The target is a C-type lectin domain of mouse macrophage mannose receptor 1.

Target sequence: YGKSSYSLMKLKLPWHEAETYCKDHTSLLASILDPYSNAFAWMKMHPFNVPIWIALNSNLTNNEYTWTDRWRVRYTNWGADEPKLKSACVYMDVDGYWRTSYCNESFYFLCK

Starting minibinder sequence: NEEKKRLKREAEKLLKKVEKEDRKAVEKFEEVLEKIMERRARAAAGGPSEEQEERDERILEFFMKILRMFLKIKNILKKIIKYLSQ

Folding the sequences together gives this model.
């Protein structure tokens, strides 16, 4: 289970390019399905003090947030006043909370 | 002046100490989280009880608060060092 499955990719990419990068390396942009996985993911990024893309985004038509690996969205860890952008991608911030940003912004990211 | 240089050196020493304690807290959190996940993997087919789940989630919140506190302290010290470097 989740303890060593996350790998921090030490390059900055826009969200869609990060998703493609993980797929090209036989992995997937990280989905986070429970608070324990959130803690493991956060601990991978915490020493580097950087925000990271996760595999959550909203579709353009209804602004519903979904995981790209098609797991159901049951657990969330939204920061205050989030989600606040429409048609956005989601990153985990340095405090472990999830926030929205424009998908063309470049962040480090996690593959699983 | 000499006082600013002394205060800067002391702030830098404190930042290094805080960074060391942060790493220790991360290592402890990893250890505790691994024990929680081992216990959850061994639970019967129904998984852990609601009481165990609530306790485990409180433990996660406790460590997350501690690590967020270290982040805030490090940011404050870095700002102080920046001002003392003028």
């Amino acid at each position: 289970y989740g303890k060593s499955s996350y790998s921090l990719m030490k390059l900055k990419l826009p969200w869609h390019e990060a998703e493609t990068y993980c797929k090209d390396h036989t992995s997937l942009l990280a989905s986070i399905l429970d608070p324990y996985s959130n803690a493991f993911a956060w601990m991978k990024m915490h020493p580097f003090n950087v925000p990271i893309w996760i595999a959550l985004n909203s579709n353009l038509t209804n602004n519903e947030y979904t995981w790209t690996d098609r797991w159901r969205v049951r657990y969330t860890n939204w920061g205050a006043d989030e989600p606040k952008l429409k048609s956005a991608c989601v990153y985990m911030d340095v405090d472990g909370y999830w926030r929205t940003s424009y998908c063309n912004e470049s962040f480090y990211f996690l593959c699983k | 002046n000499e006082e600013k240089k002394r205060l800067k050196r002391e702030a830098e020493k404190l930042l290094k100490k805080v960074e060391k304690e942060d790493r220790k807290a991360v290592e402890k959190f990893e250890e505790v989280l691994e024990k929680i996940m081992e216990r959850r993997a061994r639970a019967a087919a129904g998984g852990p009880s609601e009481e165990q789940e609530e306790r485990d989630e409180r433990i996660l919140e406790f460590f997350m608060k501690i690590l967020r506190m270290f982040l805030k302290i490090k940011n404050i010290l870095k700002k102080i060092i920046k001002y003392l470097s003028q």

Every structure and every effect on binding described here comes from computation, not from experiment.

Q: Do the binder swaps R40F and A41I undermine what the starting design already does well against the target?

A: Yes, they are predicted to undermine it. In the binder's first helix, R40 rests against target Y36, whereas F40 finds no lasting partner. Binder position 41 meets target Y1 as either alanine or isoleucine. Losing the arginine is a plausible cause, though the swaps are not tested separately. The starting design remains the current lead.

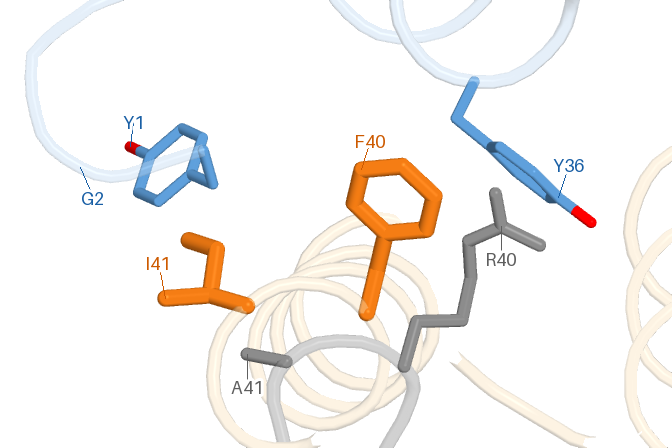
Binder swaps R40F and A41I near target Y1, G2 and Y36, with old side chains in grey, new ones in orange and target residues in blue. Dashes in these pictures mark polar contacts in a single prediction; the discussion ignores those that don't recur across predictions.

Q: Is N75S an upgrade to the binder?

A: No, the prediction is more of a sidegrade. Neither asparagine nor serine at this second-helix position keeps in contact with the target. Nearby, binder L71 trades target V94 for H46 with no evident benefit, and the current lead stays as it is.

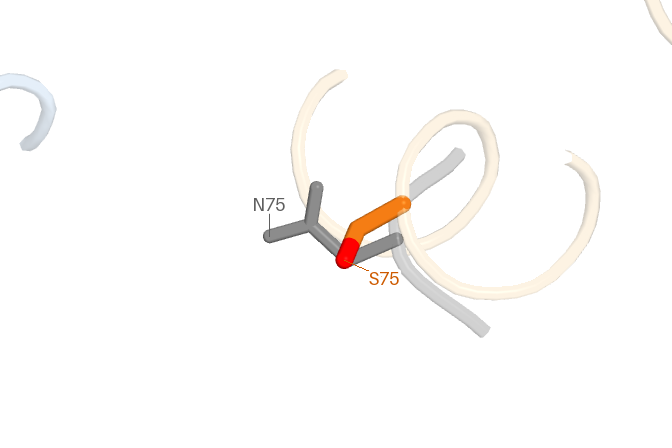
Binder swap N75S, with no target residue near enough to be drawn.

Q: What would you expect E34R and E38K to do to the strength of binding, if anything?

A: Probably nothing, according to the model. In the binder's first helix, E34 only grazes target K3, and R34 only grazes target F40. Binder position 38 has no stable contact before or after. Such marginal involvement may be why both charge reversals are tolerated. Neither is kept.

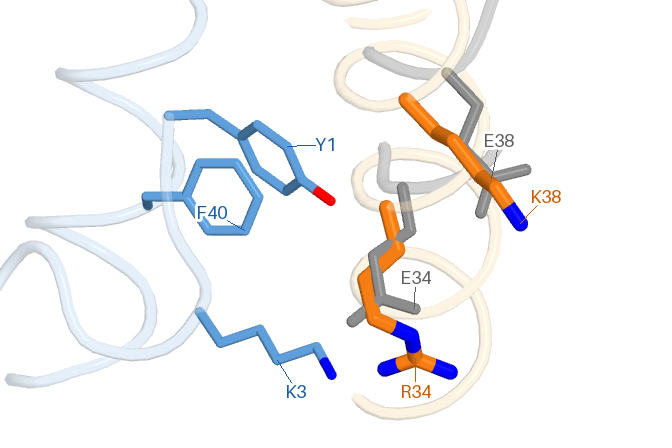
Binder swaps E34R and E38K with target Y1, K3 and F40.

Q: Characterise the effect of L33M and E57A on binding to the target.

A: Unfavourable: predicted binding suffers. Binder L33, in the first helix, nestles among target Y36, A39 and F40, but methionine retains only F40. Binder F29 also loses target A39, and binder M37 loses target Y36 and F40. In the second helix, E57 skims target P35 and Y36, and A57 skims Y36 alone. The longer, unbranched methionine may unsettle a snug hydrophobic cluster, although E57A could contribute. Both swaps are dropped.

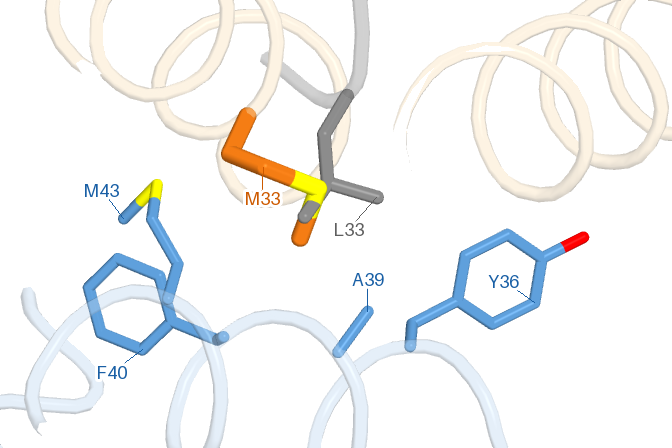
Binder swap L33M with target Y36, A39, F40 and M43.

Q: Do D22E and R68E undermine what the current lead already does well?

A: Yes, they undermine predicted binding severely. In the current lead, first-helix D22 hydrogen-bonds to target H46. Second-helix R68 lies against target W42, D95 and Y97 and hydrogen-bonds to the D95 backbone. The variant cannot be placed reliably on the target, so its contacts are unknown. Glutamate cannot donate arginine's hydrogen bond and may repel target D95, while lengthening binder D22 may spoil its own bond. The pair is discarded.

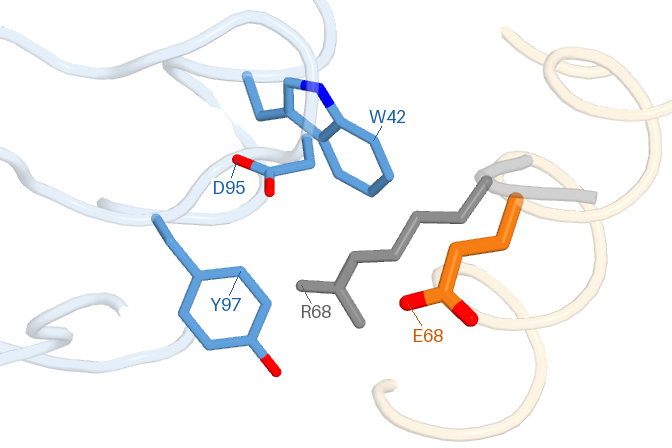
Binder swap R68E with target W42, D95 and Y97.

Q: Is L60I together with N75S an upgrade?

A: Yes, a predicted upgrade. In the binder's second helix, L60 touches target P35, Y36 and A39, while I60 engages only Y36. Binder position 75 still has no lasting contact, and binder L71 again moves from target V94 to H46. Since N75S alone is neutral, L60I probably supplies the gain. Isoleucine branches closer to the backbone and may fit better, but the contacts do not explain the improvement. Both swaps enter the current lead.

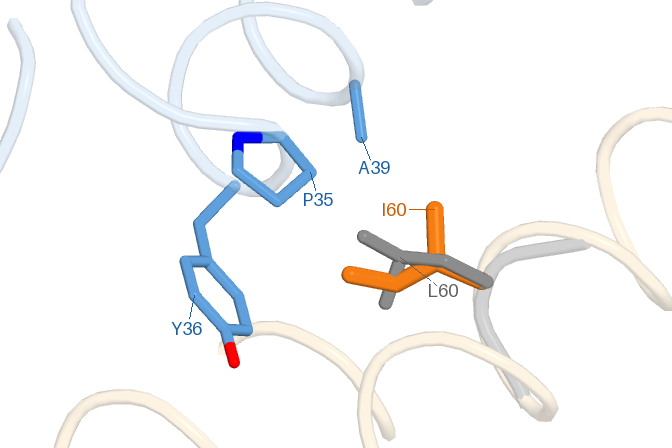
Binder swap L60I with target P35, Y36 and A39.

Q: What would you expect A41K and R68Q to do to the strength of binding, if anything?

A: Probably weaken it, the model suggests. Binder Q68 preserves arginine's contact with target W42 and its hydrogen bond to the D95 backbone, but no longer lies against D95 or Y97. Binder K41 gives up alanine's faint touch on target Y1, and binder D56 loses target Y36. Arginine's reach and positive charge may matter beside the acidic target D95, though this round cannot divide the blame. Neither swap is carried forward.

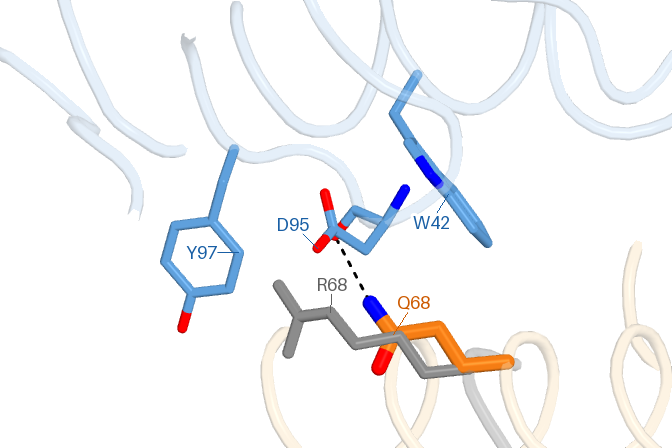
Binder swap R68Q with target W42, D95 and Y97.

Q: Characterise the effect of E30Q on binding to the target.

A: Neutral: computed binding is essentially unaltered. This position in the binder's first helix leans on target M43 as either glutamate or glutamine. The side chains are similar in shape, so the contact seems not to need a negative charge. The current lead keeps E30.

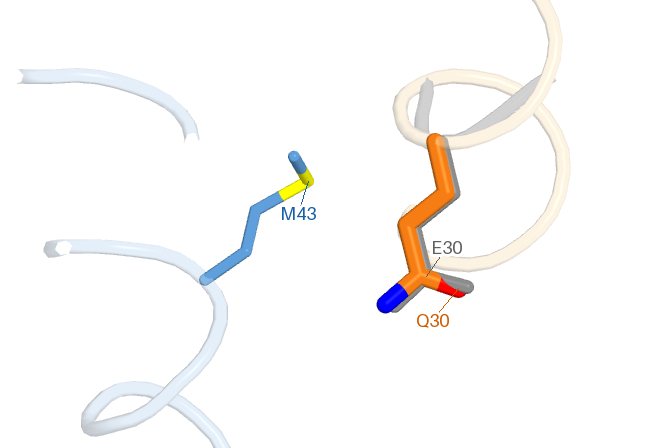
Binder swap E30Q beside target M43.

Q: Does R40Q undermine what the current lead already does well against the target?

A: Yes, it is predicted to undermine it. Binder R40 now both rests on target Y36 and hydrogen-bonds to it. Glutamine does the same, so the contacts leave the decline unexplained. Because this swap comes alone, it points to something else arginine offers, perhaps its length or positive charge. R40 stays.

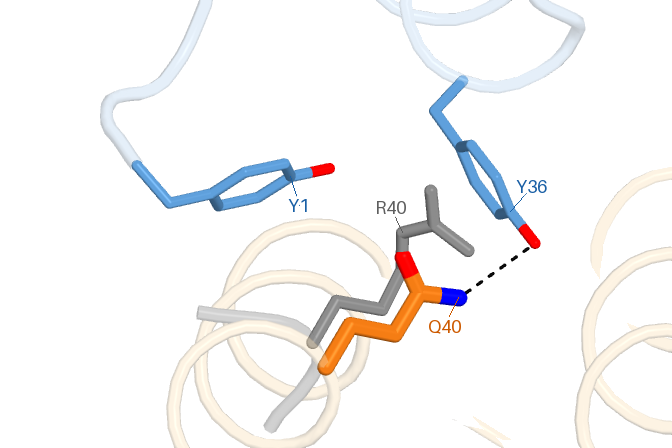
Binder swap R40Q with target Y1 and Y36.

Q: Is the combination of E53K and M64F an upgrade?

A: No, it is modelled as a downgrade. Both sites are in the binder's second helix. M64 sits against target W42, and F64 reaches target A39 as well, while binder position 53 only brushes target Y36 with either charge. An added contact is therefore no guarantee of a gain. The rigid ring may fit less comfortably than flexible methionine, or the charge reversal may be costly. Both swaps are set aside.

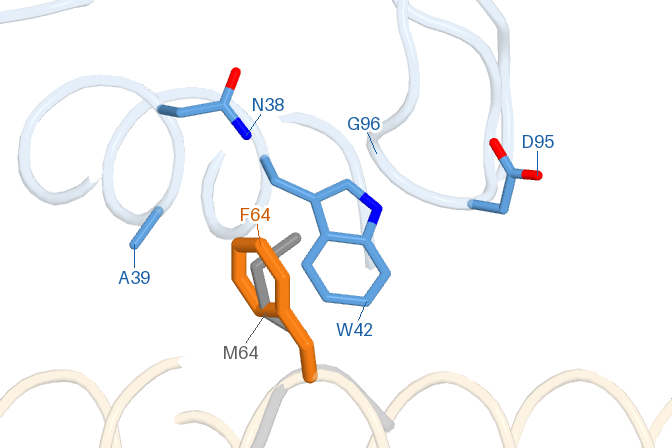
Binder swap M64F with target N38, A39, W42, D95 and G96.

Q: What would you expect E57L and L71G to do to the strength of binding, if anything?

A: Probably strengthen it, according to the model. In the binder's second helix, E57 meets target P35, whereas L57 covers both P35 and Y36, rings that suit a nonpolar neighbour. Binder L71 lies against target H46 and N49, but G71 hardly reaches H46. Elsewhere, binder D22 settles against target H46, and binder E53 gains a hydrogen bond to target Y36 as binder D56 loses touch with that ring. Either swap could drive the gain, and both join the current lead.

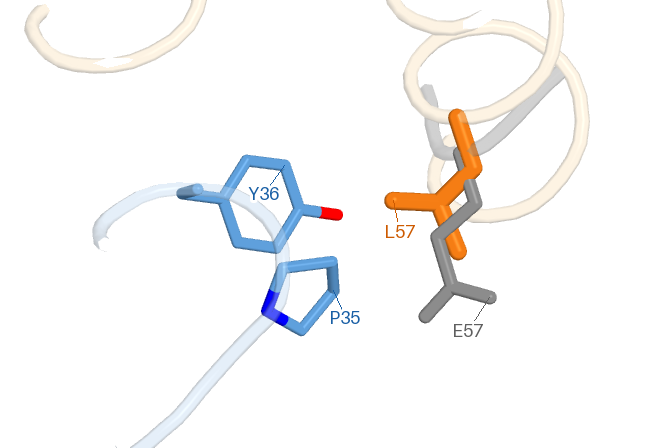
Binder swap E57L with target P35 and Y36.

Q: Characterise the effect of D22Q and M37N on binding to the target.

A: Unfavourable: binding is expected to suffer. Binder D22 presses against target H46 and hydrogen-bonds to it, while Q22 merely grazes it. Further along the first helix, M37 contacts target Y1 and Y36, but the shorter, polar N37 meets target F40 instead. Binder R68 also stops resting against target D95. The missing hydrogen bond and the loss of methionine's nonpolar surface are both plausible costs. The current lead is unchanged.

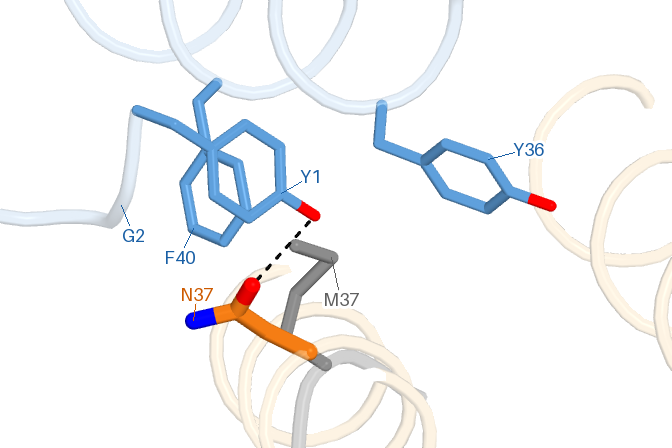
Binder swap M37N with target Y1, G2, Y36 and F40.

Q: Do R40M and L57I undermine what the current lead already does well?

A: Yes, in the model they undermine it. Binder M40 still lies against target Y36 but lacks arginine's charge and hydrogen bond. Binder I57 holds target P35 but loses leucine's contact with Y36, and the hydrogen bond from binder E53 to that tyrosine disappears too. A looser enclosure of target Y36 is a reasonable explanation, with neither swap singled out. Both are dropped.

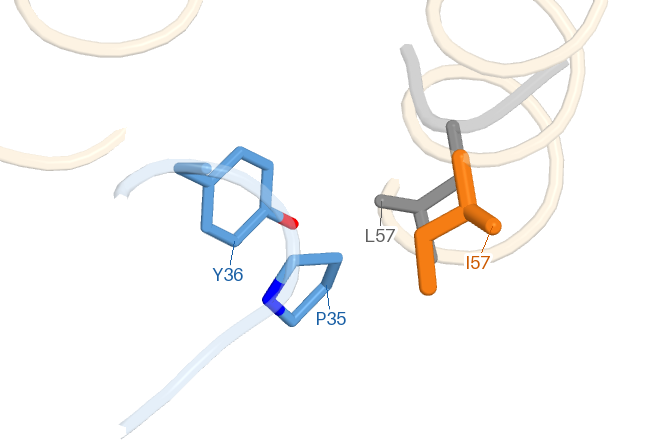
Binder swap L57I with target P35 and Y36.

Q: Is E30Q an upgrade now that the current lead carries L57 and G71?

A: No, it is again more of a sidegrade in the prediction. Binder E30 rests on target M43, while Q30 this time only skims it. Loosening the contact has no clear cost, which suggests that it contributes little. The swap is not adopted.

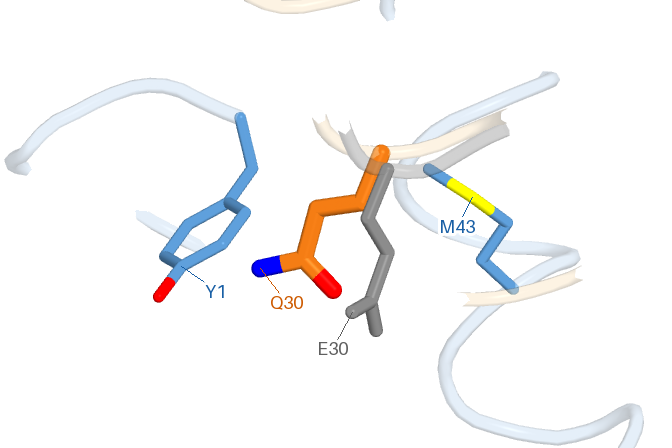
Binder swap E30Q with target Y1 and M43.

Q: What would you expect V26L to do to the strength of binding, if anything?

A: Probably strengthen it, the computation suggests. In the binder's first helix, V26 scarcely reaches target M43 and H46. Leucine, longer by a carbon, settles against both and extends to target P47, while binder F29 gains contact with target W42. The larger nonpolar side chain appears to fill space that valine leaves open. V26L becomes part of the current lead.

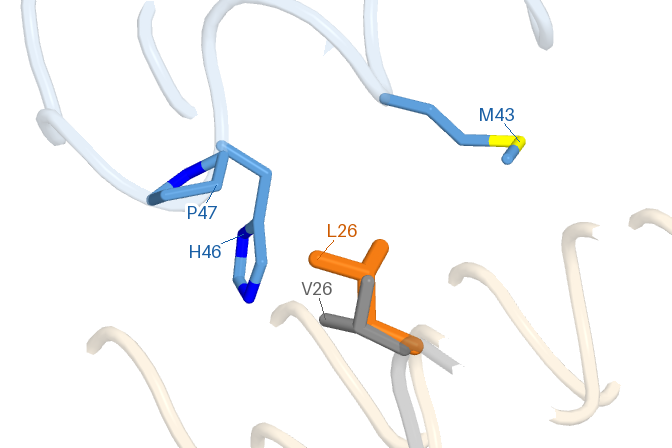
Binder swap V26L with target M43, H46 and P47.

Q: Characterise the effect of F29V on binding to the target.

A: Strongly unfavourable: predicted binding suffers greatly. From the binder's first helix, F29 spans target A39, W42 and M43, whereas valine reaches only M43. Removing the broad aromatic ring probably leaves a hollow in the middle of the hydrophobic interface. The current lead retains F29.

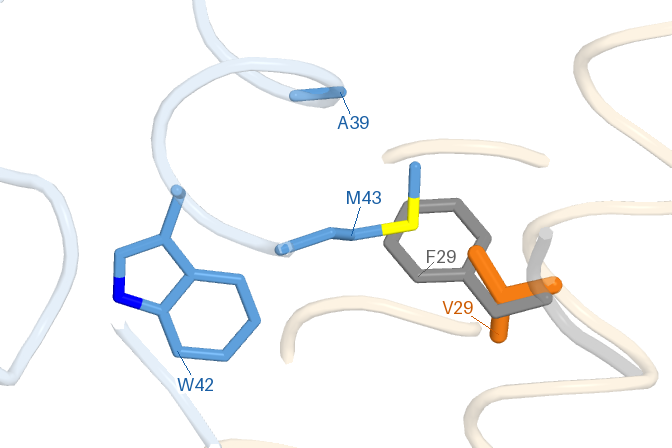
Binder swap F29V with target A39, W42 and M43.

Q: Does F29I undermine what the current lead already does well against the target?

A: Yes, it is predicted to undermine it badly. Binder I29 loses the ring's contacts with target A39 and W42 and only brushes M43. Binder M37 picks up target Y1 and binder M64 picks up target A39, without making up the difference. Together with the valine round, this suggests that hydrophobicity alone is insufficient and that phenylalanine's reach or flat shape matters. The swap is discarded.

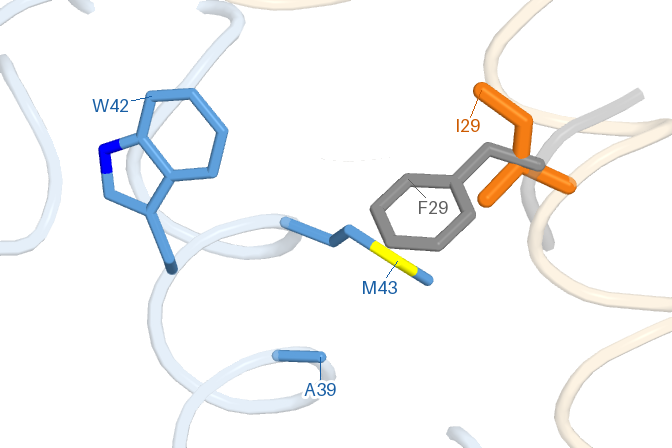
Binder swap F29I with target A39, W42 and M43.

Q: Is R40K an upgrade?

A: No, more of a predicted sidegrade. Binder K40 lies against target Y36 without arginine's hydrogen bond, and binder M37 gains target Y1. Glutamine at this position keeps the bond yet fares worse, as do the paired swaps containing uncharged phenylalanine or methionine. A long, positively charged side chain thus seems more important than the bond itself. The current lead keeps R40.

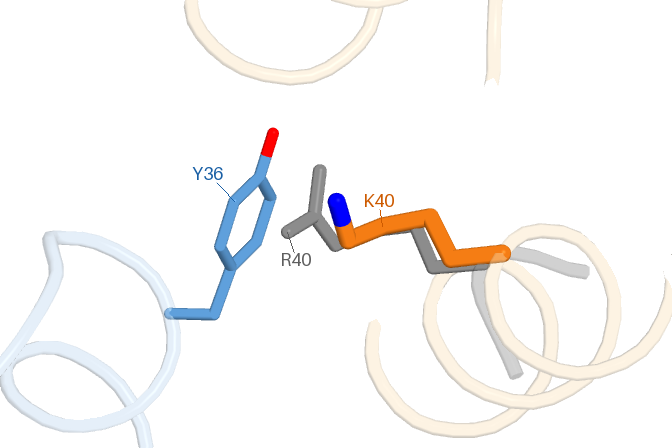
Binder swap R40K beside target Y36.

The best design overall carries V26L, E57L, L60I, L71G and N75S. It is predicted to bind far better than the starting design, and its interface is modelled with confidence.

Final sequence: NEEKKRLKREAEKLLKKVEKEDRKALEKFEEVLEKIMERRARAAAGGPSEEQEERDLRIIEFFMKILRMFGKIKSILKKIIKYLSQ

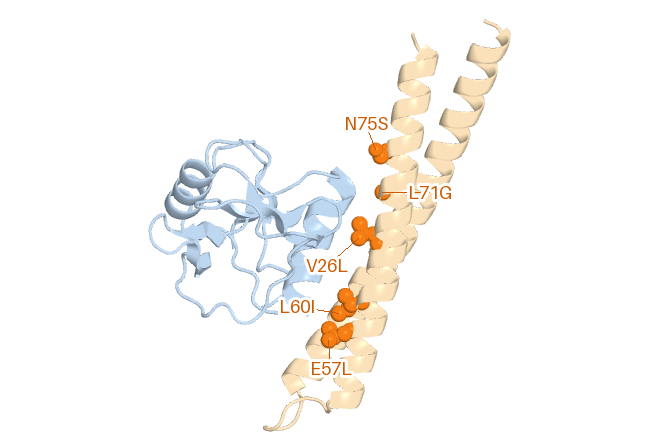
The whole final complex, with the target in pale blue, the binder in pale orange and side chains that differ from the start as orange spheres.

The predictions favour a binder that lays a closely fitted nonpolar surface along the target's helical stretch from P35 to P47. At the centre, they favour phenylalanine at binder position 29, across target A39, W42 and M43. Leucines flank it, with binder L26 reaching target M43, H46 and P47, and binder L33 covering target A39, F40 and M43.

Target Y36 is best surrounded by the binder's nonpolar I36, M37, L57 and I60, with a hydrogen bond from E53 and arginine or lysine at position 40. Binder M64 and L67 cover target W42. The favoured polar anchors are binder D22 at target H46 and binder R68 at target D95, although the evidence for both comes from paired swaps.

Binder positions 30, 34, 38 and 75 tolerate the swaps tried. The predictions argue most clearly against valine or isoleucine at binder position 29 and an uncharged residue at 40. More tentatively, they discourage replacing binder D22 or R68, or placing methionine at 33, asparagine at 37 or phenylalanine at 64.